# Side-chain edits in a minibinder against phosphate propanoyltransferase

An arginine in a loop of the target, a bacterial phosphate propanoyltransferase, stood out at the site examined here. Together with a nearby lysine, it formed a positively charged patch on a surface that also offered acidic side chains and a glycine-proline turn. The starting design, a 65-residue minibinder, met this surface with its first and third helices. All structures and binding effects described here were computed, and none was measured in an experiment.

Target sequence: MKNKLPIALSNRHVHLSESDLEKLFGGGHSLCELKSLSQPGQFACEEKVDLVGPRGTIPGVRVLGPTRDITQVEISFADARKLGVDAPVKESGDIEGSPGLKLVGPNGEVDMEQGAIVAARHIHFSDKDAEEFGVSDGEKVKIKTSGDRSLVFENVTVRVSPKYSLEMHVDLEEGNAAGVSNGDLVEIIR

Starting binder sequence: SRPLRFFFRRLANKMSMEEKARQIAVLRREVRNAGDPGSPGARAAQMFADILESDYQEDKLLEQR

A model of the two together, with the target as the first chain:
């Protein structure tokens, strides 16, 4: 069985609905791809928005494309503290019970009623990779890192889809704690 | 202001990492040497430098992978 896989660090970012994209950037606006991301069909956009919370602002947060059905803001715990929101740990796409934020774009603003989350650490597997690693969708696994700040991440969610490429995702704070960089190999342990 | 901030972000999108690094140095020096740091020109230079610095650090993260 395979047990080594690459890790990537996810910076704070925003996913926009079509409706919110138009409110922030103007009617008929299309997201402009800056760079493709590791997951097929995903990209970092030229567009950025400001995040405004009760306590503070984080300017210039990157939009990721393509658009989604719902607007979602993914931030770190440090970001949440700066903004003054109580962002729960959630898997991407799960915003129920999360706080909102104000988003500011060049052509307008959006007051989100919910959608600010801290993304749960997870691993994307294709169906083939999941079979080769012997893991199942929704399974919680442990991941051992290497180096001077090595640690074991617990509560890592396995996500399986034919559209995924093998990669573990953590936020910048988690990556810094482990002393890892994009593309470093980490080890799944049981 | 919002119009100026987003204009600077559009400019940054057209710049390489090397161009950003060079312009950050120029703008920071300009602010440091300003007779009135609160002048509109000094404030604009500070804003652009801050935007370029943020964009540069993010580019480094994307470049690592």
């Amino acid at each position: 069985m395979k047990n080594k896989l690459p890790i990537a660090l996810s910076n704070r970012h925003v996913h926009l609905s079509e409706s919110d994209l138009e409110k922030l950037f103007g009617g008929g606006h299309s997201l402009c791809e800056l760079k493709s991301l590791s997951q097929p069909g995903q990209f970092a956009c030229e567009e950025k928005v400001d995040l405004v919370g009760p306590r503070g602002t984080i300017p210039g947060v990157r939009v990721l494309g393509p658009t989604r059905d719902i607007t979602q803001v993914e931030i770190s715990f440090a970001d949440a503290r700066k903004l003054g929101v109580d962002a729960p740990v959630k898997e991407s796409g799960d915003i129920e019970g999360s706080p909102g934020l104000k988003l500011v774009g060049p052509n307008g603003e959006v007051d989100m009623e919910q959608g600010a989350i801290v993304a749960a650490r997870h691993i994307h597997f294709s169906d083939k990779d999941a079979e080769e690693f012997g893991v199942s969708d929704g399974e919680k696994v442990k991941i051992k890192t290497s180096g001077d700040r090595s640690l074991v991440f617990e509560n890592v969610t396995v996500r399986v889809s034919p559209k995924y490429s093998l990669e573990m995702h953590v936020d910048l704070e988690e990556g810094n704690a482990a002393g890892v960089s994009n593309g470093d190999l980490v080890e799944i342990i049981r | 202001s919002r119009p100026l901030r987003f204009f600077f972000r559009r400019l940054a999108n057209k710049m390489s990492m090397e161009e950003k690094a060079r312009q950050i140095a120029v703008l920071r020096r300009e602010v440091r040497n300003a007779g009135d740091p609160g002048s509109p020109g000094a404030r604009a230079a500070q804003m652009f430098a801050d935007i370029l610095e943020s964009d540069y650090q993010e580019d480094k993260l994307l470049e690592q992978r």

In the starting model, the binder's third helix placed Asp55 and Glu58 against the target's basic residues Lys48 and Arg62. Along the binder's first helix, Arg2 paired with target Glu109, Arg5 and Arg9 paired with target Asp50, and Phe6 rested on the target's Gly105 and Pro106. Each trial made one edit to the incumbent, meaning the best design at that point, and was judged against it.

## The third helix

The first trial put glutamine in place of Leu61, and with this edit the binder appeared, in the prediction, to underperform the incumbent. The leucine, near the end of the third helix, had packed against target Asn11 and Leu172 while its backbone hydrogen-bonded to target Asn182. Glutamine kept the contacts with Leu172 and Asn182 and added a hydrogen bond to the backbone of target Leu9, but it no longer lay against Asn11. A polar amide must shed water to enter an interface, and the new bond may not have repaid that cost and the lost packing. Leu61 stayed.

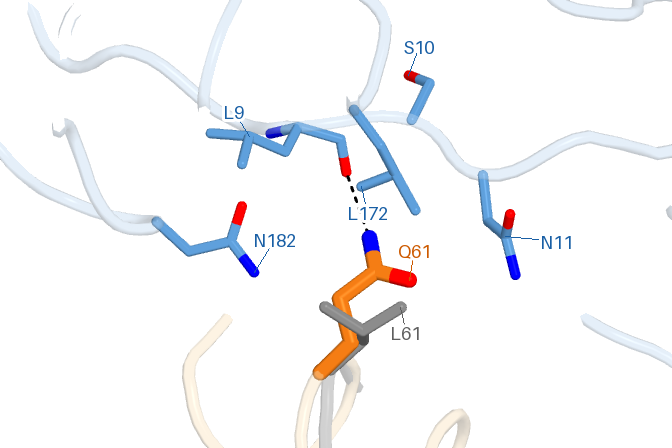
Glutamine in place of binder Leu61, with the old side chain in gray, the new one in orange, and target Leu9, Ser10, Asn11, Leu172 and Asn182 in blue. Dashes in these pictures mark polar contacts in a single prediction; the text counts only contacts that most of the models share.

For the variant with phenylalanine in place of Leu62, the interface was predicted to bind better. The leucine had engaged target Lys35 only through a backbone hydrogen bond, whereas phenylalanine packed against that residue. A lysine has a long hydrocarbon stem beneath its charge, which can make a good resting surface for an aromatic ring. Elsewhere, binder Arg9 came to lie against target Lys48, and binder Asn13 gained a hydrogen bond to target Arg62, so part of the benefit may have come from a better seating of the first helix. This variant became the incumbent, and Phe62 was carried forward.

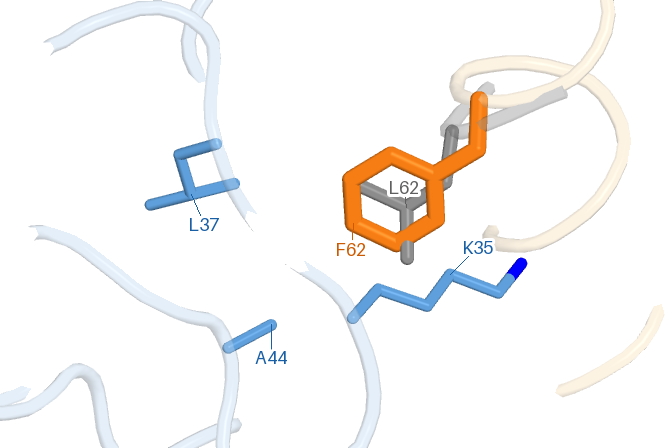
Phenylalanine in place of binder Leu62, with target Lys35, Leu37 and Ala44.

The binder bearing tyrosine in place of Asp55 was predicted to engage the target far less tightly than the incumbent did. The aspartate had formed salt bridges from the third helix to target Lys48 and Arg62, and after the edit the binder could not be placed reliably on the target. Tyrosine removed a negative charge facing the basic patch and added considerable bulk, either of which could have been responsible. The edit was discarded.

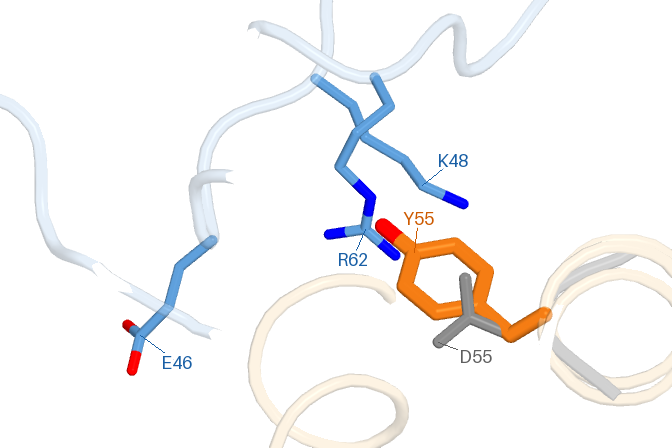
Tyrosine in place of binder Asp55, with the variant laid onto the earlier design's pose beside target Glu46, Lys48 and Arg62.

## The first helix

In comparison to the incumbent, the binder carrying tyrosine in place of Asn13 showed a large loss of predicted affinity. In the incumbent, this asparagine nestled against target Leu34 and Glu46, hydrogen-bonding to the backbone of Glu46 and to target Arg62. The variant yielded no dependable bound arrangement. Asparagine can both donate and accept hydrogen bonds close to its own backbone, a geometry that a long, rigid phenol probably could not reproduce. Asn13 was retained.

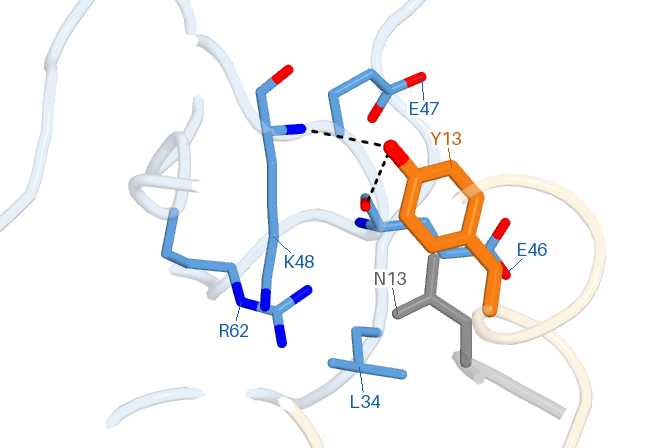
Tyrosine in place of binder Asn13, with target Leu34, Glu46, Glu47, Lys48 and Arg62.

With arginine in place of Lys14, the binder's computed affinity was essentially maintained. Although this position directly followed Asn13 on the first helix, neither side chain made lasting contact with the target. The edit also preserved the positive charge, so it presumably changed little that the target could sense. The incumbent kept its lysine.

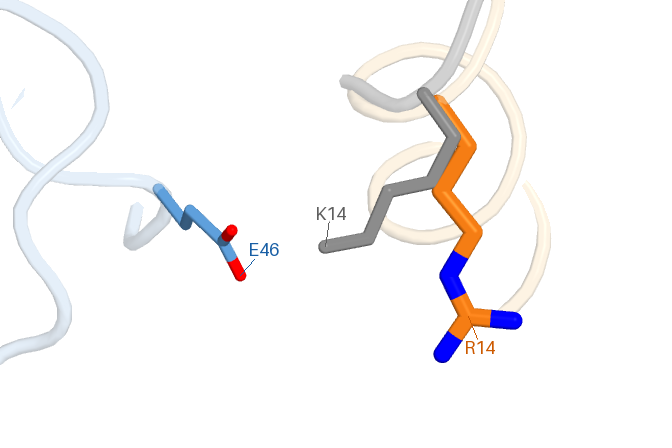
Arginine in place of binder Lys14, with target Glu46.

The variant with tyrosine in place of Phe6 was expected to bind the target more weakly than the incumbent. The phenylalanine had lain across target Gly105 and Pro106, where glycine's exposed backbone and proline's ring offered a surface suited to a flat, nonpolar group. Tyrosine held on to Pro106 alone, and binder Arg2 lost its own packing against that proline. Because the side chains differ only by a hydroxyl, the added group may have nudged the ring out of position. The edit was not adopted.

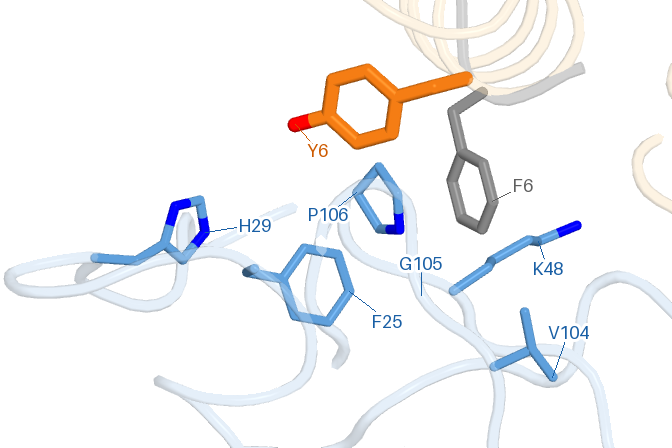
Tyrosine in place of binder Phe6, with target Phe25, His29, Lys48, Val104, Gly105 and Pro106.

## The two ends of the binder

With lysine in place of Gln64, the binder appeared to roughly match the incumbent in predicted binding. The glutamine, at the tip of the third helix, had only grazed target Ser181 and Asn182, and lysine brushed Asn182 alone. Such faint contact probably contributed little, and the new charge found no partner. Gln64 remained.

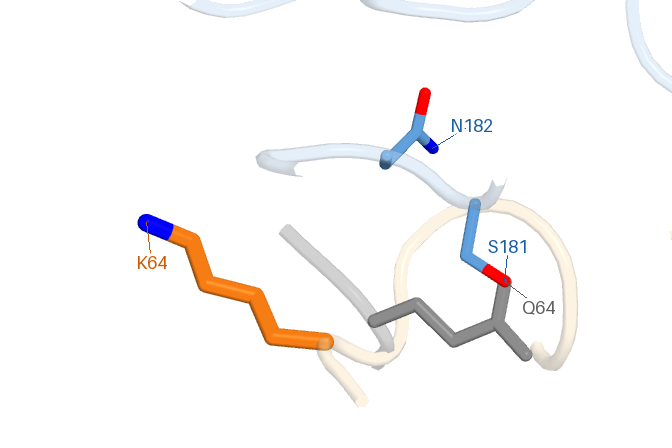
Lysine in place of binder Gln64, with target Ser181 and Asn182.

For the variant with asparagine in place of Arg5, early in the first helix, the modelled interface bound far worse. The arginine had formed a salt bridge with Asp50 on a target strand, whereas asparagine made no persistent contact. Being shorter and neutral, it apparently lacked the reach and charge to engage that carboxylate. The salt bridge between binder Glu58 and target Lys48 also disappeared, so the changes extended to the third helix. The incumbent stood.

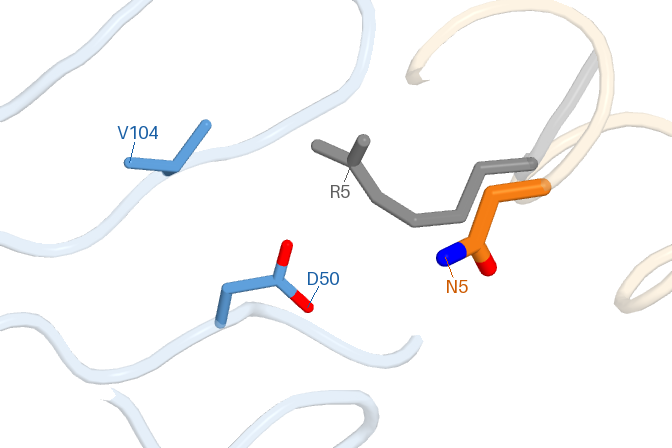
Asparagine in place of binder Arg5, with target Asp50 and Val104.

## The target loops facing the first helix

The binder bearing leucine in place of Asn13 engaged the target, by prediction, much less tightly than the incumbent did. No trustworthy placement emerged for this variant. Leucine is close to asparagine in shape, but its side chain cannot supply the hydrogen bonds to the target's Glu46 backbone and Arg62. Taken with the tyrosine trial, this suggested that the position needed a compact polar group and that nonpolar packing was no substitute. The edit was dropped.

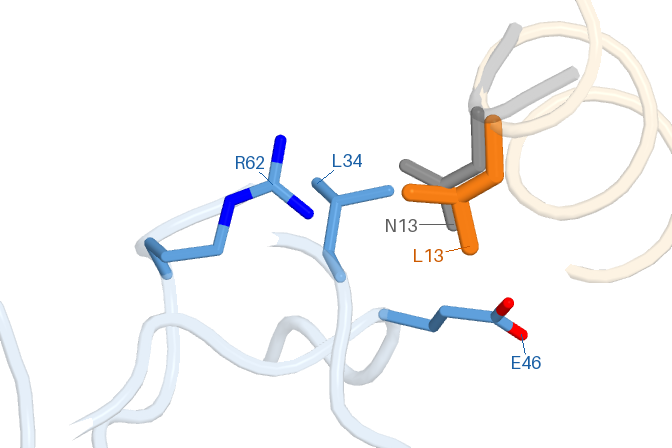
Leucine in place of binder Asn13, with the variant laid onto the earlier design's pose beside target Leu34, Glu46 and Arg62.

Compared with the incumbent, the binder carrying asparagine in place of Phe6 showed a steep loss of computed affinity. The edit exchanged the ring that had covered target Gly105 and Pro106 for a small polar amide, and the resulting complex was too uncertain for its contacts to be read. The loss of a broad nonpolar face was a plausible cause, although size and polarity had changed together. Phe6 was kept.

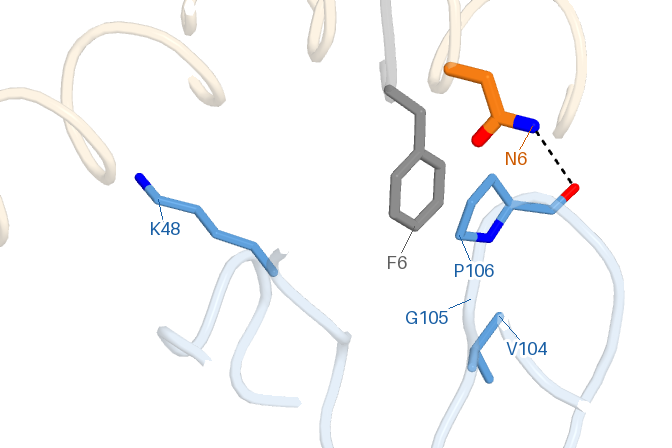
Asparagine in place of binder Phe6, with target Lys48, Val104, Gly105 and Pro106.

With alanine in place of Phe6, predicted affinity decreased sharply. This binder also settled into no reliable position on the target. Alanine is nonpolar and favors helices, but its methyl group could hardly span target Gly105 and Pro106. The edits at this position together implied that a large ring mattered most, since tyrosine cost less than either small residue, and that the ring fitted best without a hydroxyl. The incumbent was unchanged.

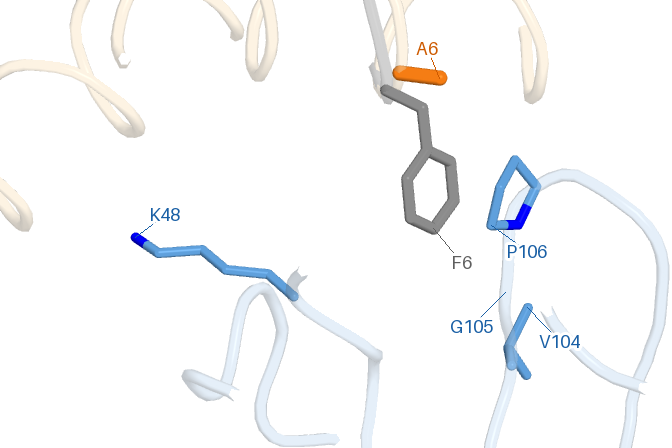
Alanine in place of binder Phe6, with the variant laid onto the earlier design's pose beside target Lys48, Val104, Gly105 and Pro106.

The variant with glutamate in place of Arg2 was expected to bind more weakly than the incumbent. At the start of the first helix, the arginine had leaned on target Pro106 and formed a salt bridge with target Glu109. Glutamate sustained neither contact, probably because it was shorter and carried the same charge as Glu109. The predicted penalty was smaller than that for replacing binder Arg5, but the edit was likewise rejected.

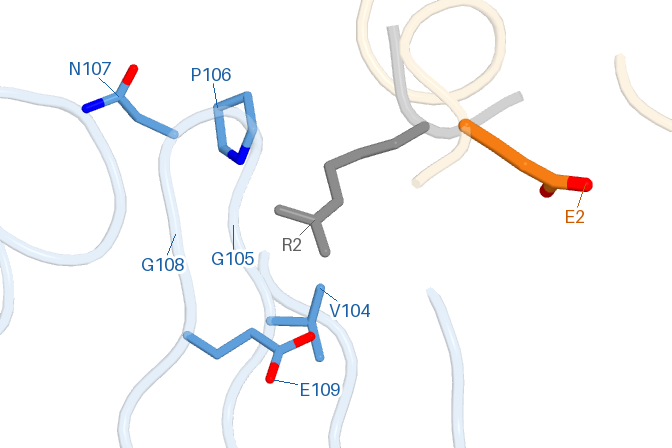
Glutamate in place of binder Arg2, with the target segment from Val104 to Glu109, including Pro106.

## The tip of the third helix

With serine in place of Gln64, the binder appeared about level with the incumbent in modelled affinity. Glutamine's glancing contacts with target Ser181 and Asn182 gave way to a light touch on Asn182 alone. A small neutral residue had now behaved like the long, charged lysine, supporting the inference that this side chain added little to the interface. The edit was not carried forward.

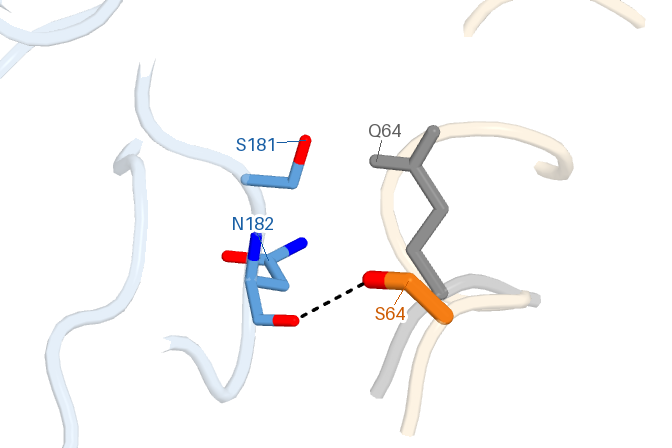
Serine in place of binder Gln64, with target Ser181 and Asn182.

## The middle of the first helix

For the variant with tyrosine in place of Arg9, the interface was computed to bind better. The arginine had rested against target Lys48 and formed a salt bridge with target Asp50. Tyrosine kept the Lys48 packing and engaged Asp50 through a hydrogen bond instead. It also reached target Gly60, packing against it and hydrogen-bonding to its backbone. A rigid ring tipped with a hydroxyl seemed to suit this mixed surface, perhaps because binder Arg5 already supplied a countercharge for Asp50. The gain came despite the loss of the salt bridge between binder Glu58 and target Lys48. The variant, carrying both Tyr9 and Phe62, became the incumbent.

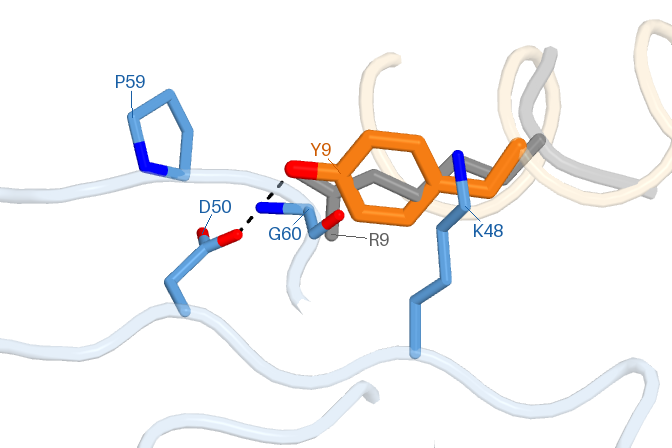
Tyrosine in place of binder Arg9, with target Lys48, Asp50, Pro59 and Gly60.

The binder bearing arginine in place of Leu11 was predicted to engage the target about as tightly as the incumbent did. Neither residue had any sustained contact with the target, which probably explained why so large a change in chemistry had so little effect. Leu11 stayed.

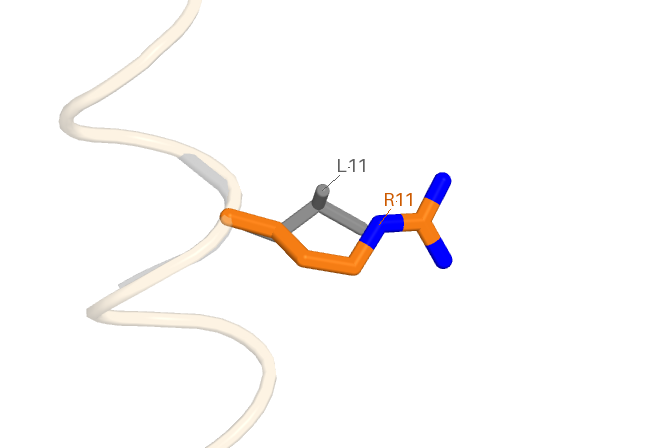
Arginine in place of binder Leu11, with no target residue near enough to be drawn.

## The whole interface

The best design overall carried tyrosine in place of Arg9 and phenylalanine in place of Leu62. It was predicted to bind far better than the starting design, and its interface was modelled with confidence.

Final binder sequence: SRPLRFFFYRLANKMSMEEKARQIAVLRREVRNAGDPGSPGARAAQMFADILESDYQEDKLFEQR

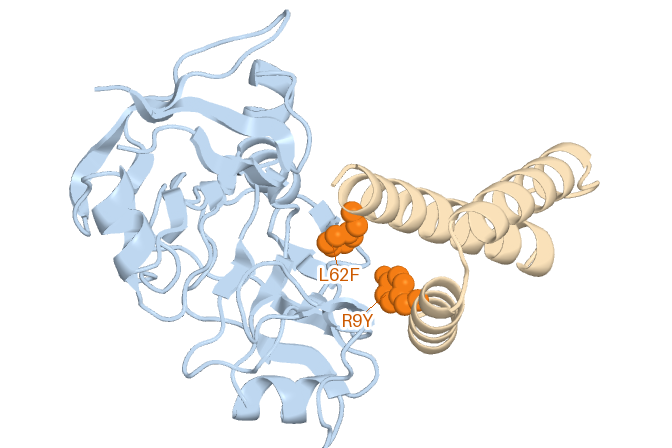
The whole final complex, with the target in pale blue, the binder in pale orange, and the edited side chains Tyr9 and Phe62 as orange spheres.

On the binder's first helix, the predictions favored long, positive side chains at positions 2 and 5, facing target Glu109 and Asp50 respectively. They favored phenylalanine at position 6 over the target's Gly105 and Pro106, and tyrosine at position 9 among target Lys48, Asp50 and Gly60. Position 13 was best served by asparagine, hydrogen-bonded to the target's Glu46 backbone and Arg62.

On the third helix, they favored aspartate at position 55 against target Lys48 and Arg62, leucine at 61 against target Asn11 and Leu172, and phenylalanine at 62, which in the final model lay against target Lys35 and Leu37. Binder Glu58 also paired with target Arg62 but was never edited, and the edits tried at binder positions 11, 14 and 64 made little difference.

The predictions argued against removing or reversing the charges at binder positions 2, 5 and 55, shrinking or hydroxylating the ring at 6, placing a bulky or nonpolar residue at 13, and putting a polar amide at 61. New aromatic rings were favored where they could lie along a target lysine, and disfavored where they displaced a short polar side chain engaging target Arg62.